User: What surface does my 80-residue minibinder cover on its target, a bacterial DUF4625 domain-containing protein?

Target: MIRVANKAVFSLLALLSLAACSGENEEEKDMEKPVITDAGITANPIDCQVYRRGDVIPFQYVFQDNKALGSYNIEIHNNFDHHTHGTSATDCPLDAKKAPVKAWVYNQDFSIPAGTKTFTGRQDIRIPADIDAGDYHFMIRLTDATGWQELKAMSIKIVE

Starting binder: QQQQNQYYFYYNRDRGYYIYYFPDNNRFLLYYDGEFQDFLARGDRLYIKDDDGRAQEYDFDPRDPMEEMRDFVERYFVDQ

A model of the two together, with the target as the first chain:
Amino acid sequence: MIRVANKAVFSLLALLSLAACSGENEEEKDMEKPVITDAGITANPIDCQVYRRGDVIPFQYVFQDNKALGSYNIEIHNNFDHHTHGTSATDCPLDAKKAPVKAWVYNQDFSIPAGTKTFTGRQDIRIPADIDAGDYHFMIRLTDATGWQELKAMSIKIVE
Amino acid sequence: QQQQNQYYFYYNRDRGYYIYYFPDNNRFLLYYDGEFQDFLARGDRLYIKDDDGRAQEYDFDPRDPMEEMRDFVERYFVDQ
């Protein structure tokens, strides 16, 4: 069904290109996704960032939307099997594939004040000292007030 | 200071998938067929993002979130 949902989105886009009239004033096809950027700050993580177990990730990124931001989510999972997230043609050096024993997983939502168009998200994320070292994906999901979402996927490495 | 999010874990070795459930934000993370997929539950709805970043929604019984998610995964990923 997720694959069908992806196909449905593709079909909707085709319909919108055909239906010049339709719109009926709902301009969802013209809504811009929010933007994840590093404007005016030093972003963290950056792709291929290396941390140690027990470190604190000093997360920060700038979020922007033409209308209003909603919330953001940070999610971290292992990449010991070298999977991809569609956009990440990772050119980071990866450790050899392995089975997880105690892989770290992290998933947290954060609010952004209503009506905000530009917001710097900062979070201190502690890496547990007792999880598997190795390659991980760091996922940022930014949602605006109307439900449009942008995804930024990065490869990070957690060493001993 | 908590070093790890609270979550529940379910692993179905025979069907080849596992699920993390994060009750604090009602999110699930599914691993199946070499991919991770994020889901958000709000009330009696389960949301996934589409390619345009819009939510696709499904009926979801919030009374037993992990059981409901296991049934969803079996129906829409494994048994399709």
């Amino acid at each position: 069904m997720i694959r069908v949902a992806n196909k449905a989105v593709f079909s909707l886009l085709a319909l919108l290109s055909l239906a010049a009239c339709s719109g009926e004033n709902e301009e969802e096809k013209d809504m811009e996704k929010p933007v994840i950027t590093d404007a005016g700050i030093t972003a963290n993580p950056i792709d291929c960032q290396v941390y140690r177990r027990g470190d604190v990730i000093p997360f920060q990124y700038v979020f922007q939307d033409n209308k209003a931001l909603g919330s953001y989510n940070i999610e971290i999972h292992n990449n010991f099997d070298h999977h991809t997230h569609g956009t990440s043609a990772t050119d980071c050096p990866l450790d050899a594939k392995k089975a997880p024993v105690k892989a770290w997983v992290y998933n947290q939502d954060f609010s952004i004040p209503a009506g905000t168009k530009t917001f710097t998200g900062r979070q201190d994320i502690r890496i547990p000292a007792d999880i598997d070292a190795g390659d991980y994906h760091f996922m940022i999901r930014l949602t605006d007030a109307t439900g449009w979402q942008e995804l930024k996927a990065m490869s990070i490495k957690i060493v001993e | 200071q908590q070093q790890q999010n609270q979550y529940y874990f379910y692993y179905n070795r025979d069907r080849g998938y596992y699920i993390y459930y994060f009750p604090d934000n009602n999110r699930f993370l599914l691993y199946y067929d070499g991919e991770f997929q994020d889901f958000l539950a709000r009330g009696d709805r389960l949301y996934i993002k589409d390619d345009d970043g819009r939510a696709q929604e499904y009926d979801f019984d919030p009374r037993d979130p992990m059981e409901e998610m296991r049934d969803f995964v079996e129906r829409y990923f494994v048994d399709q």

Reply: Mainly a face of strands and neighboring loops. It combines a hydrophobic spot at target Val105, the histidines His77 and His83, and a polar patch of Asn73, Glu75, Asn107, Asp109 and Arg141. All structures and outcomes here are computed, not measured. Each mutant is compared with the template, meaning the best design so far.

User: Is the F36Y mutant predicted to lose affinity?

Reply: Yes, predicted affinity drops. Binder Phe36, on strand 4, rests against target His77 and His83, whereas the mutant has no reliable placement. The added hydroxyl may fit poorly beside those histidines. Phe36 stays.

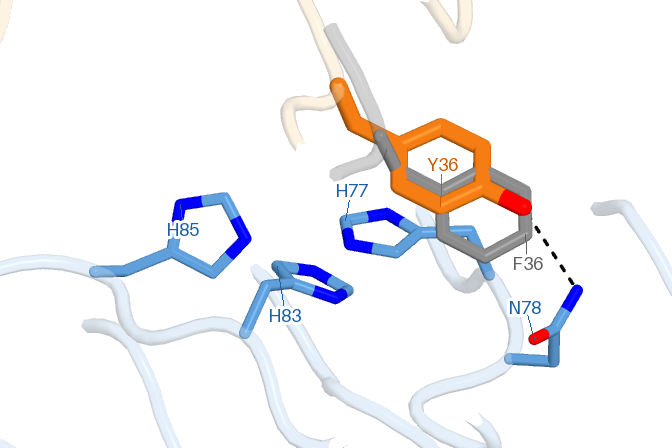
F36Y beside target His77, Asn78, His83 and His85, with the old side chain gray, the new one orange and target residues blue. Here and below, any dashes link polar atoms that lie close in one sampled model; only those that persist from model to model count as bonds in the text.

User: Weaker or stronger in the predictions: the binder with F22V?

Reply: Much weaker, as modelled. Binder Phe22, on strand 2, covers target Val105 and Asn107. With valine, no convincing complex emerges, probably because the smaller side chain cannot span that surface.

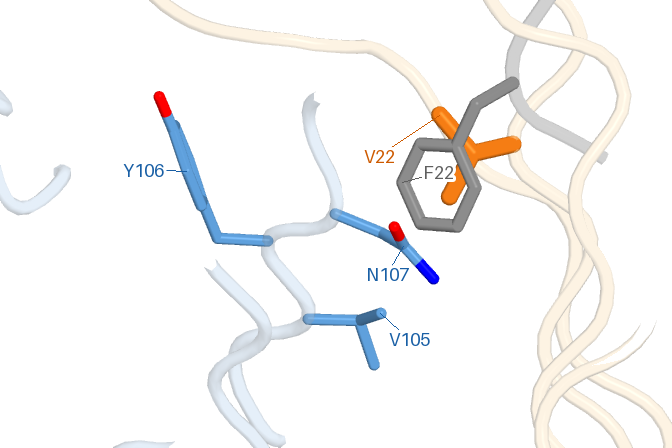
F22V with target Val105, Tyr106 and Asn107.

User: Is it true that the F39S mutant is expected to bind more poorly than the template?

Reply: Yes, it is expected to bind far more poorly. Binder Phe39, on strand 4, has no consistent target contact, so contacts do not explain why the mutant's placement becomes uncertain. The ring might support the binder's own fold.

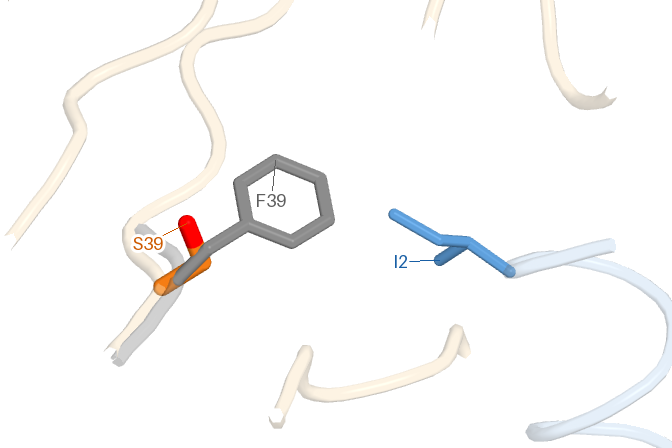
F39S laid onto the template's pose, with target Ile2.

User: True or false: with F22S, predicted binding falls below the template's.

Reply: True, predicted binding falls sharply. The ring lying against target Val105 and Asn107 is gone, and the mutant cannot be positioned reliably. Since hydrophobic valine and polar serine both fare badly, binder position 22 seems to need a large, perhaps aromatic, side chain.

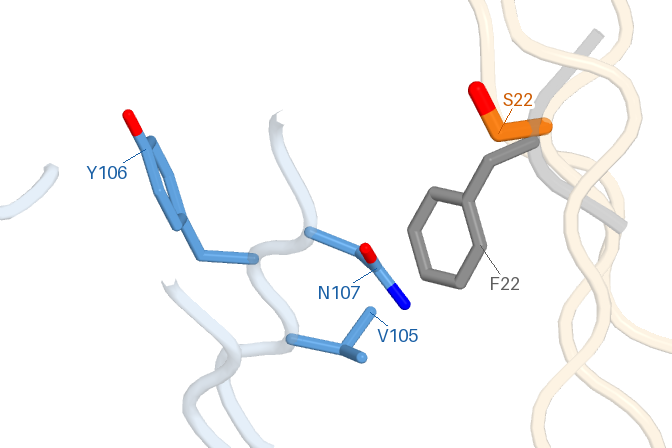
F22S laid onto the template's pose, with target Val105, Tyr106 and Asn107.

User: How would D38Q change modelled engagement with the target?

Reply: It greatly weakens modelled engagement. Binder Asp38, on strand 4, hydrogen-bonds to target Asn107 and leans on Arg141, while the mutant finds no dependable binding mode. Glutamine, one carbon longer, may overshoot these partners. The starting design remains the template.

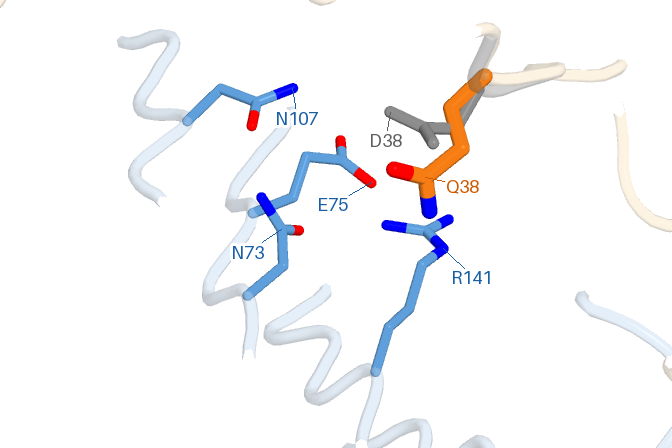
D38Q laid onto the template's pose, with target Asn73, Glu75, Asn107 and Arg141.

User: Is K49H expected to make the binder stick better?

Reply: Yes, predicted binding improves greatly. Binder Lys49, on strand 5, only grazes target Asn6, Gln149 and Leu151. Histidine hydrogen-bonds to the backbone of target Gly147 and settles against Gln149, suggesting that a compact ring seats better than a flexible, charged chain. The binder shifts, and its Asp38 loses the hydrogen bond to target Asn107. This mutant becomes the template.

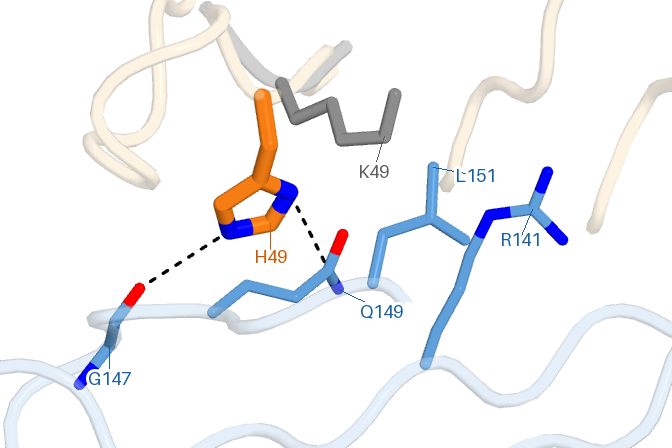
K49H with target Arg141, Gly147, Gln149 and Leu151.

User: Does the F36I mutant lose predicted affinity?

Reply: Yes, predicted affinity is lost. Isoleucine keeps the contacts with target His77 and His83 and adds His85, while a shift brings binder Asn5 against target Tyr106. Extra contacts need not mean a better fit: given the tyrosine result, these histidines seem to prefer a flat, unsubstituted ring.

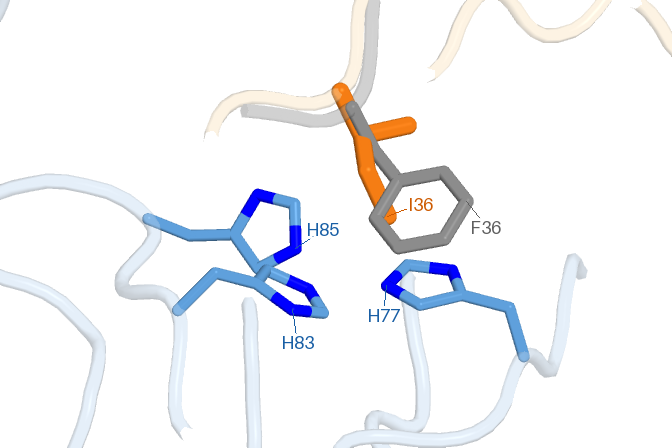
F36I with target His77, His83 and His85, the old binder laid onto the new pose.

User: With H49R, is computed binding weaker or stronger?

Reply: Computed binding is much weaker. The binder moves, but arginine keeps histidine's hydrogen bond to the target Gly147 backbone and its contact with Gln149, so contacts alone do not explain this. As lysine also trails histidine, long cationic chains may be unsuitable. His49 stays.

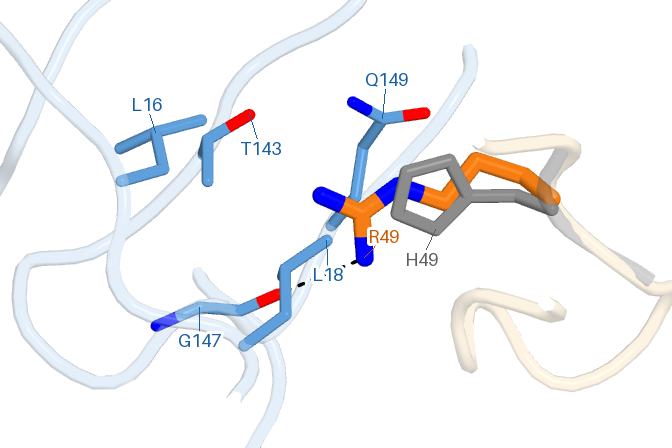
H49R with target Leu16, Leu18, Thr143, Gly147 and Gln149, the old binder laid onto the new pose.

User: Is it true that E68D leaves predicted binding poorer than the template's?

Reply: No, predicted binding is comparable. Binder position 68, in the helix, makes no lasting target contact with either acid, although the pose changes. Shortening the side chain while keeping its charge probably matters little there. The template keeps Glu68.

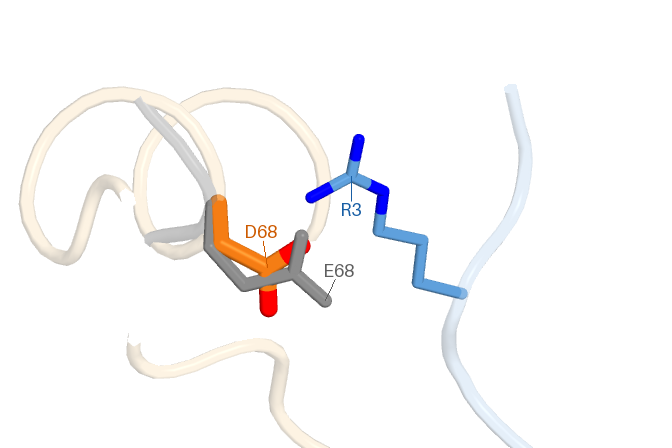
E68D with target Arg3, the old binder laid onto the new pose.

User: True or false: with D38N, predicted binding falls below the template's.

Reply: False, it is predicted to bind better. In the template, binder Asp38 forms a salt bridge with target Arg141. Asparagine gives that up but still touches Arg141, and hydrogen-bonds to target Asn73, Glu75 and Asn107. Its amide can donate hydrogen bonds and probably avoids repulsion from Glu75. Glutamine's poor showing suggests that length matters too, though that was on an earlier template.

As the pose adjusts, binder Asn25 trades hydrogen bonds with target Asn107 and Asp109 for ones with the Asn107 backbone and Gln108. Binder Asn5 gains contact with target Tyr106, and binder Tyr31 stops packing against target Asp81. The template now carries K49H and D38N.

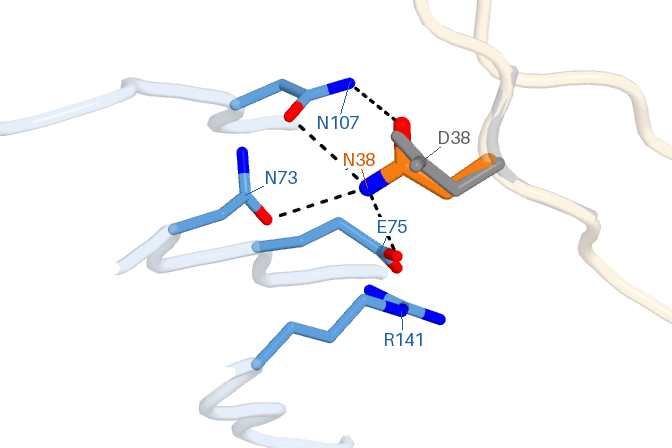
D38N with target Asn73, Glu75, Asn107 and Arg141, the old binder laid onto the new pose.

User: How would L29I change predicted engagement?

Reply: Predicted engagement is essentially unchanged. Binder Leu29, on strand 3, lies against target Glu75, and isoleucine reaches Asn107 as well. Meanwhile binder Asn5 stops packing against target Asn107, and binder Asn25 leaves target Gln108 to hydrogen-bond with Asp109. Gains and losses may cancel. Leu29 stays.

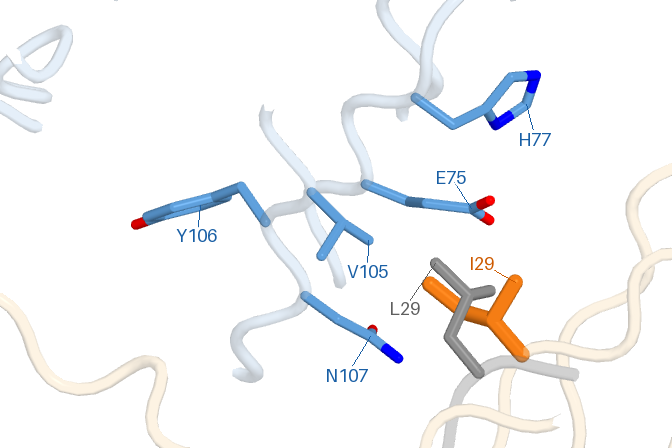
L29I with target Glu75, His77, Val105, Tyr106 and Asn107.

User: Does R54N make the binder stick better in the predictions?

Reply: No, predicted binding stays roughly where it is. Binder Arg54, on strand 6, rests on target Trp148, which the shorter asparagine only brushes. Binder Asn25 again moves from target Gln108 to Asp109. The tryptophan contact seems to contribute little, and the replacement is not kept.

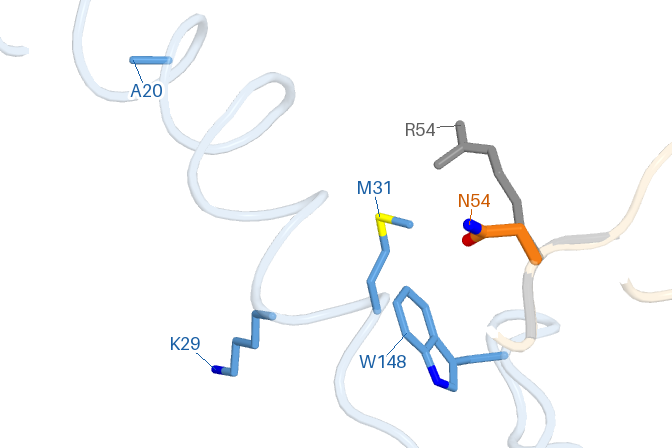
R54N with target Ala20, Lys29, Met31 and Trp148.

User: Is the Y20R mutant expected to lose affinity?

Reply: Yes, a large loss is predicted. Binder Tyr20, on strand 2, presses against target Val105, and the mutant has no trustworthy placement. A charged, flexible arginine is probably a poor substitute for a ring on this hydrophobic spot.

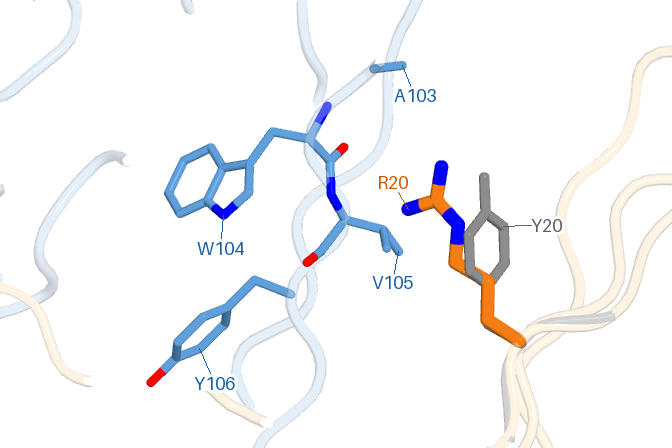
Y20R laid onto the template's pose, with target Ala103, Trp104, Val105 and Tyr106.

User: Weaker or stronger, as modelled: the binder with Y7W?

Reply: Neither, modelled binding is about the same. Both rings reach target Val105 from this binder loop, which apparently has room for the larger one. The binder shifts, and its Asn25 no longer packs against target Gln108. Tyr7 stays.

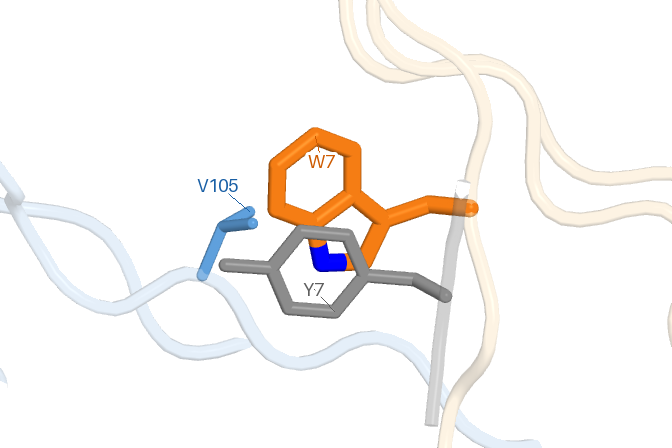
Y7W with target Val105.

User: Is it true that the Y76H mutant is predicted to bind more poorly?

Reply: No, predicted binding is similar. Binder Tyr76, in the helix, touches target Met1 in the starting design but has no stable partner in the template. Histidine finds none either, despite a shifted pose, which may explain the tolerance. The template is unchanged.

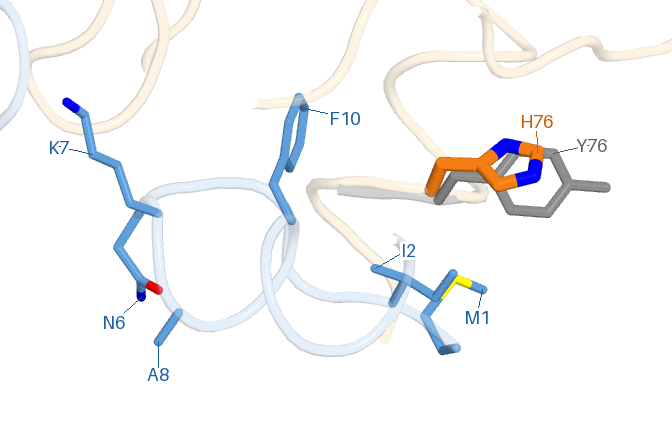
Y76H with target Met1, Ile2, Asn6, Lys7, Ala8 and Phe10.

User: True or false: with D59L, computed binding falls below the template's.

Reply: False, it is computed to bind about as well. The pose moves, but neither aspartate nor leucine at this position on binder strand 6 holds a target contact. Added hydrophobicity seems to offer nothing without a partner, and Asp59 stays.

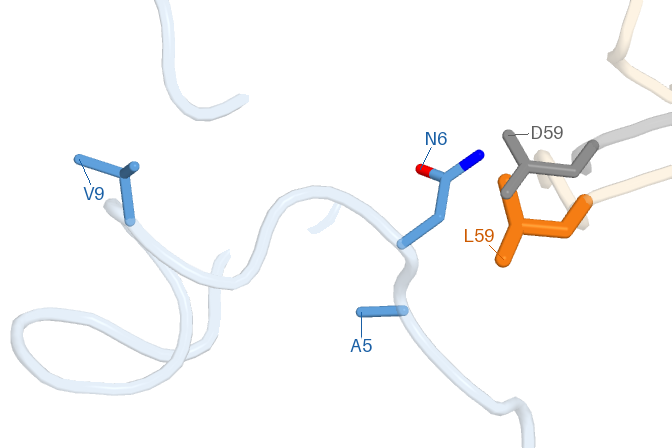
D59L with target Ala5, Asn6 and Val9.

User: Which design is best overall?

Reply: The one carrying K49H and D38N. Its predicted binding is far better than the starting design's, and its interface is modelled with confidence.

Final binder: QQQQNQYYFYYNRDRGYYIYYFPDNNRFLLYYDGEFQNFLARGDRLYIHDDDGRAQEYDFDPRDPMEEMRDFVERYFVDQ

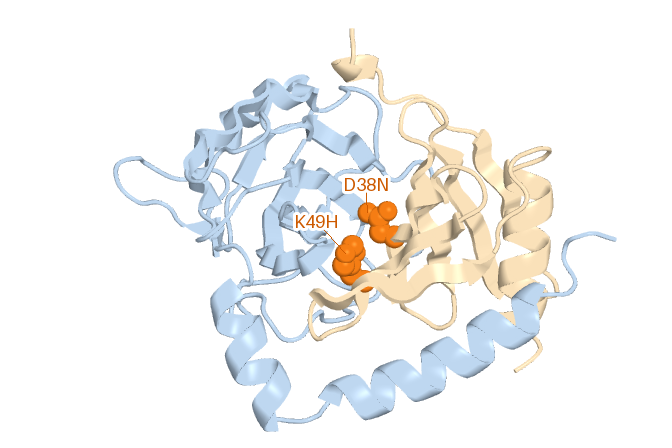
The final complex, target pale blue and binder pale orange, with the K49H and D38N side chains as orange spheres.

User: What does this target want from a binder?

Reply: The predictions favor aromatic rings around target Val105: binder Tyr20, Phe22 and either tyrosine or tryptophan at position 7. They also favor binder Phe36 against target His77 and His83, and keeping binder Phe39, possibly for the fold.

At the polar sites they favor compact hydrogen-bonding side chains: binder Asn38 facing target Asn73, Glu75 and Asn107, and binder His49 facing target Gly147 and Gln149. Hydrogen bonds from binder Asn5, Asn25 and Tyr31, and a salt bridge from binder Arg27 to target Asp109, also line the interface, though no replacement tests them.

For the binder, the predictions argue against small residues at 22, serine at 39, arginine at 20, long cationic chains at 49, glutamine at 38, and tyrosine or isoleucine at 36.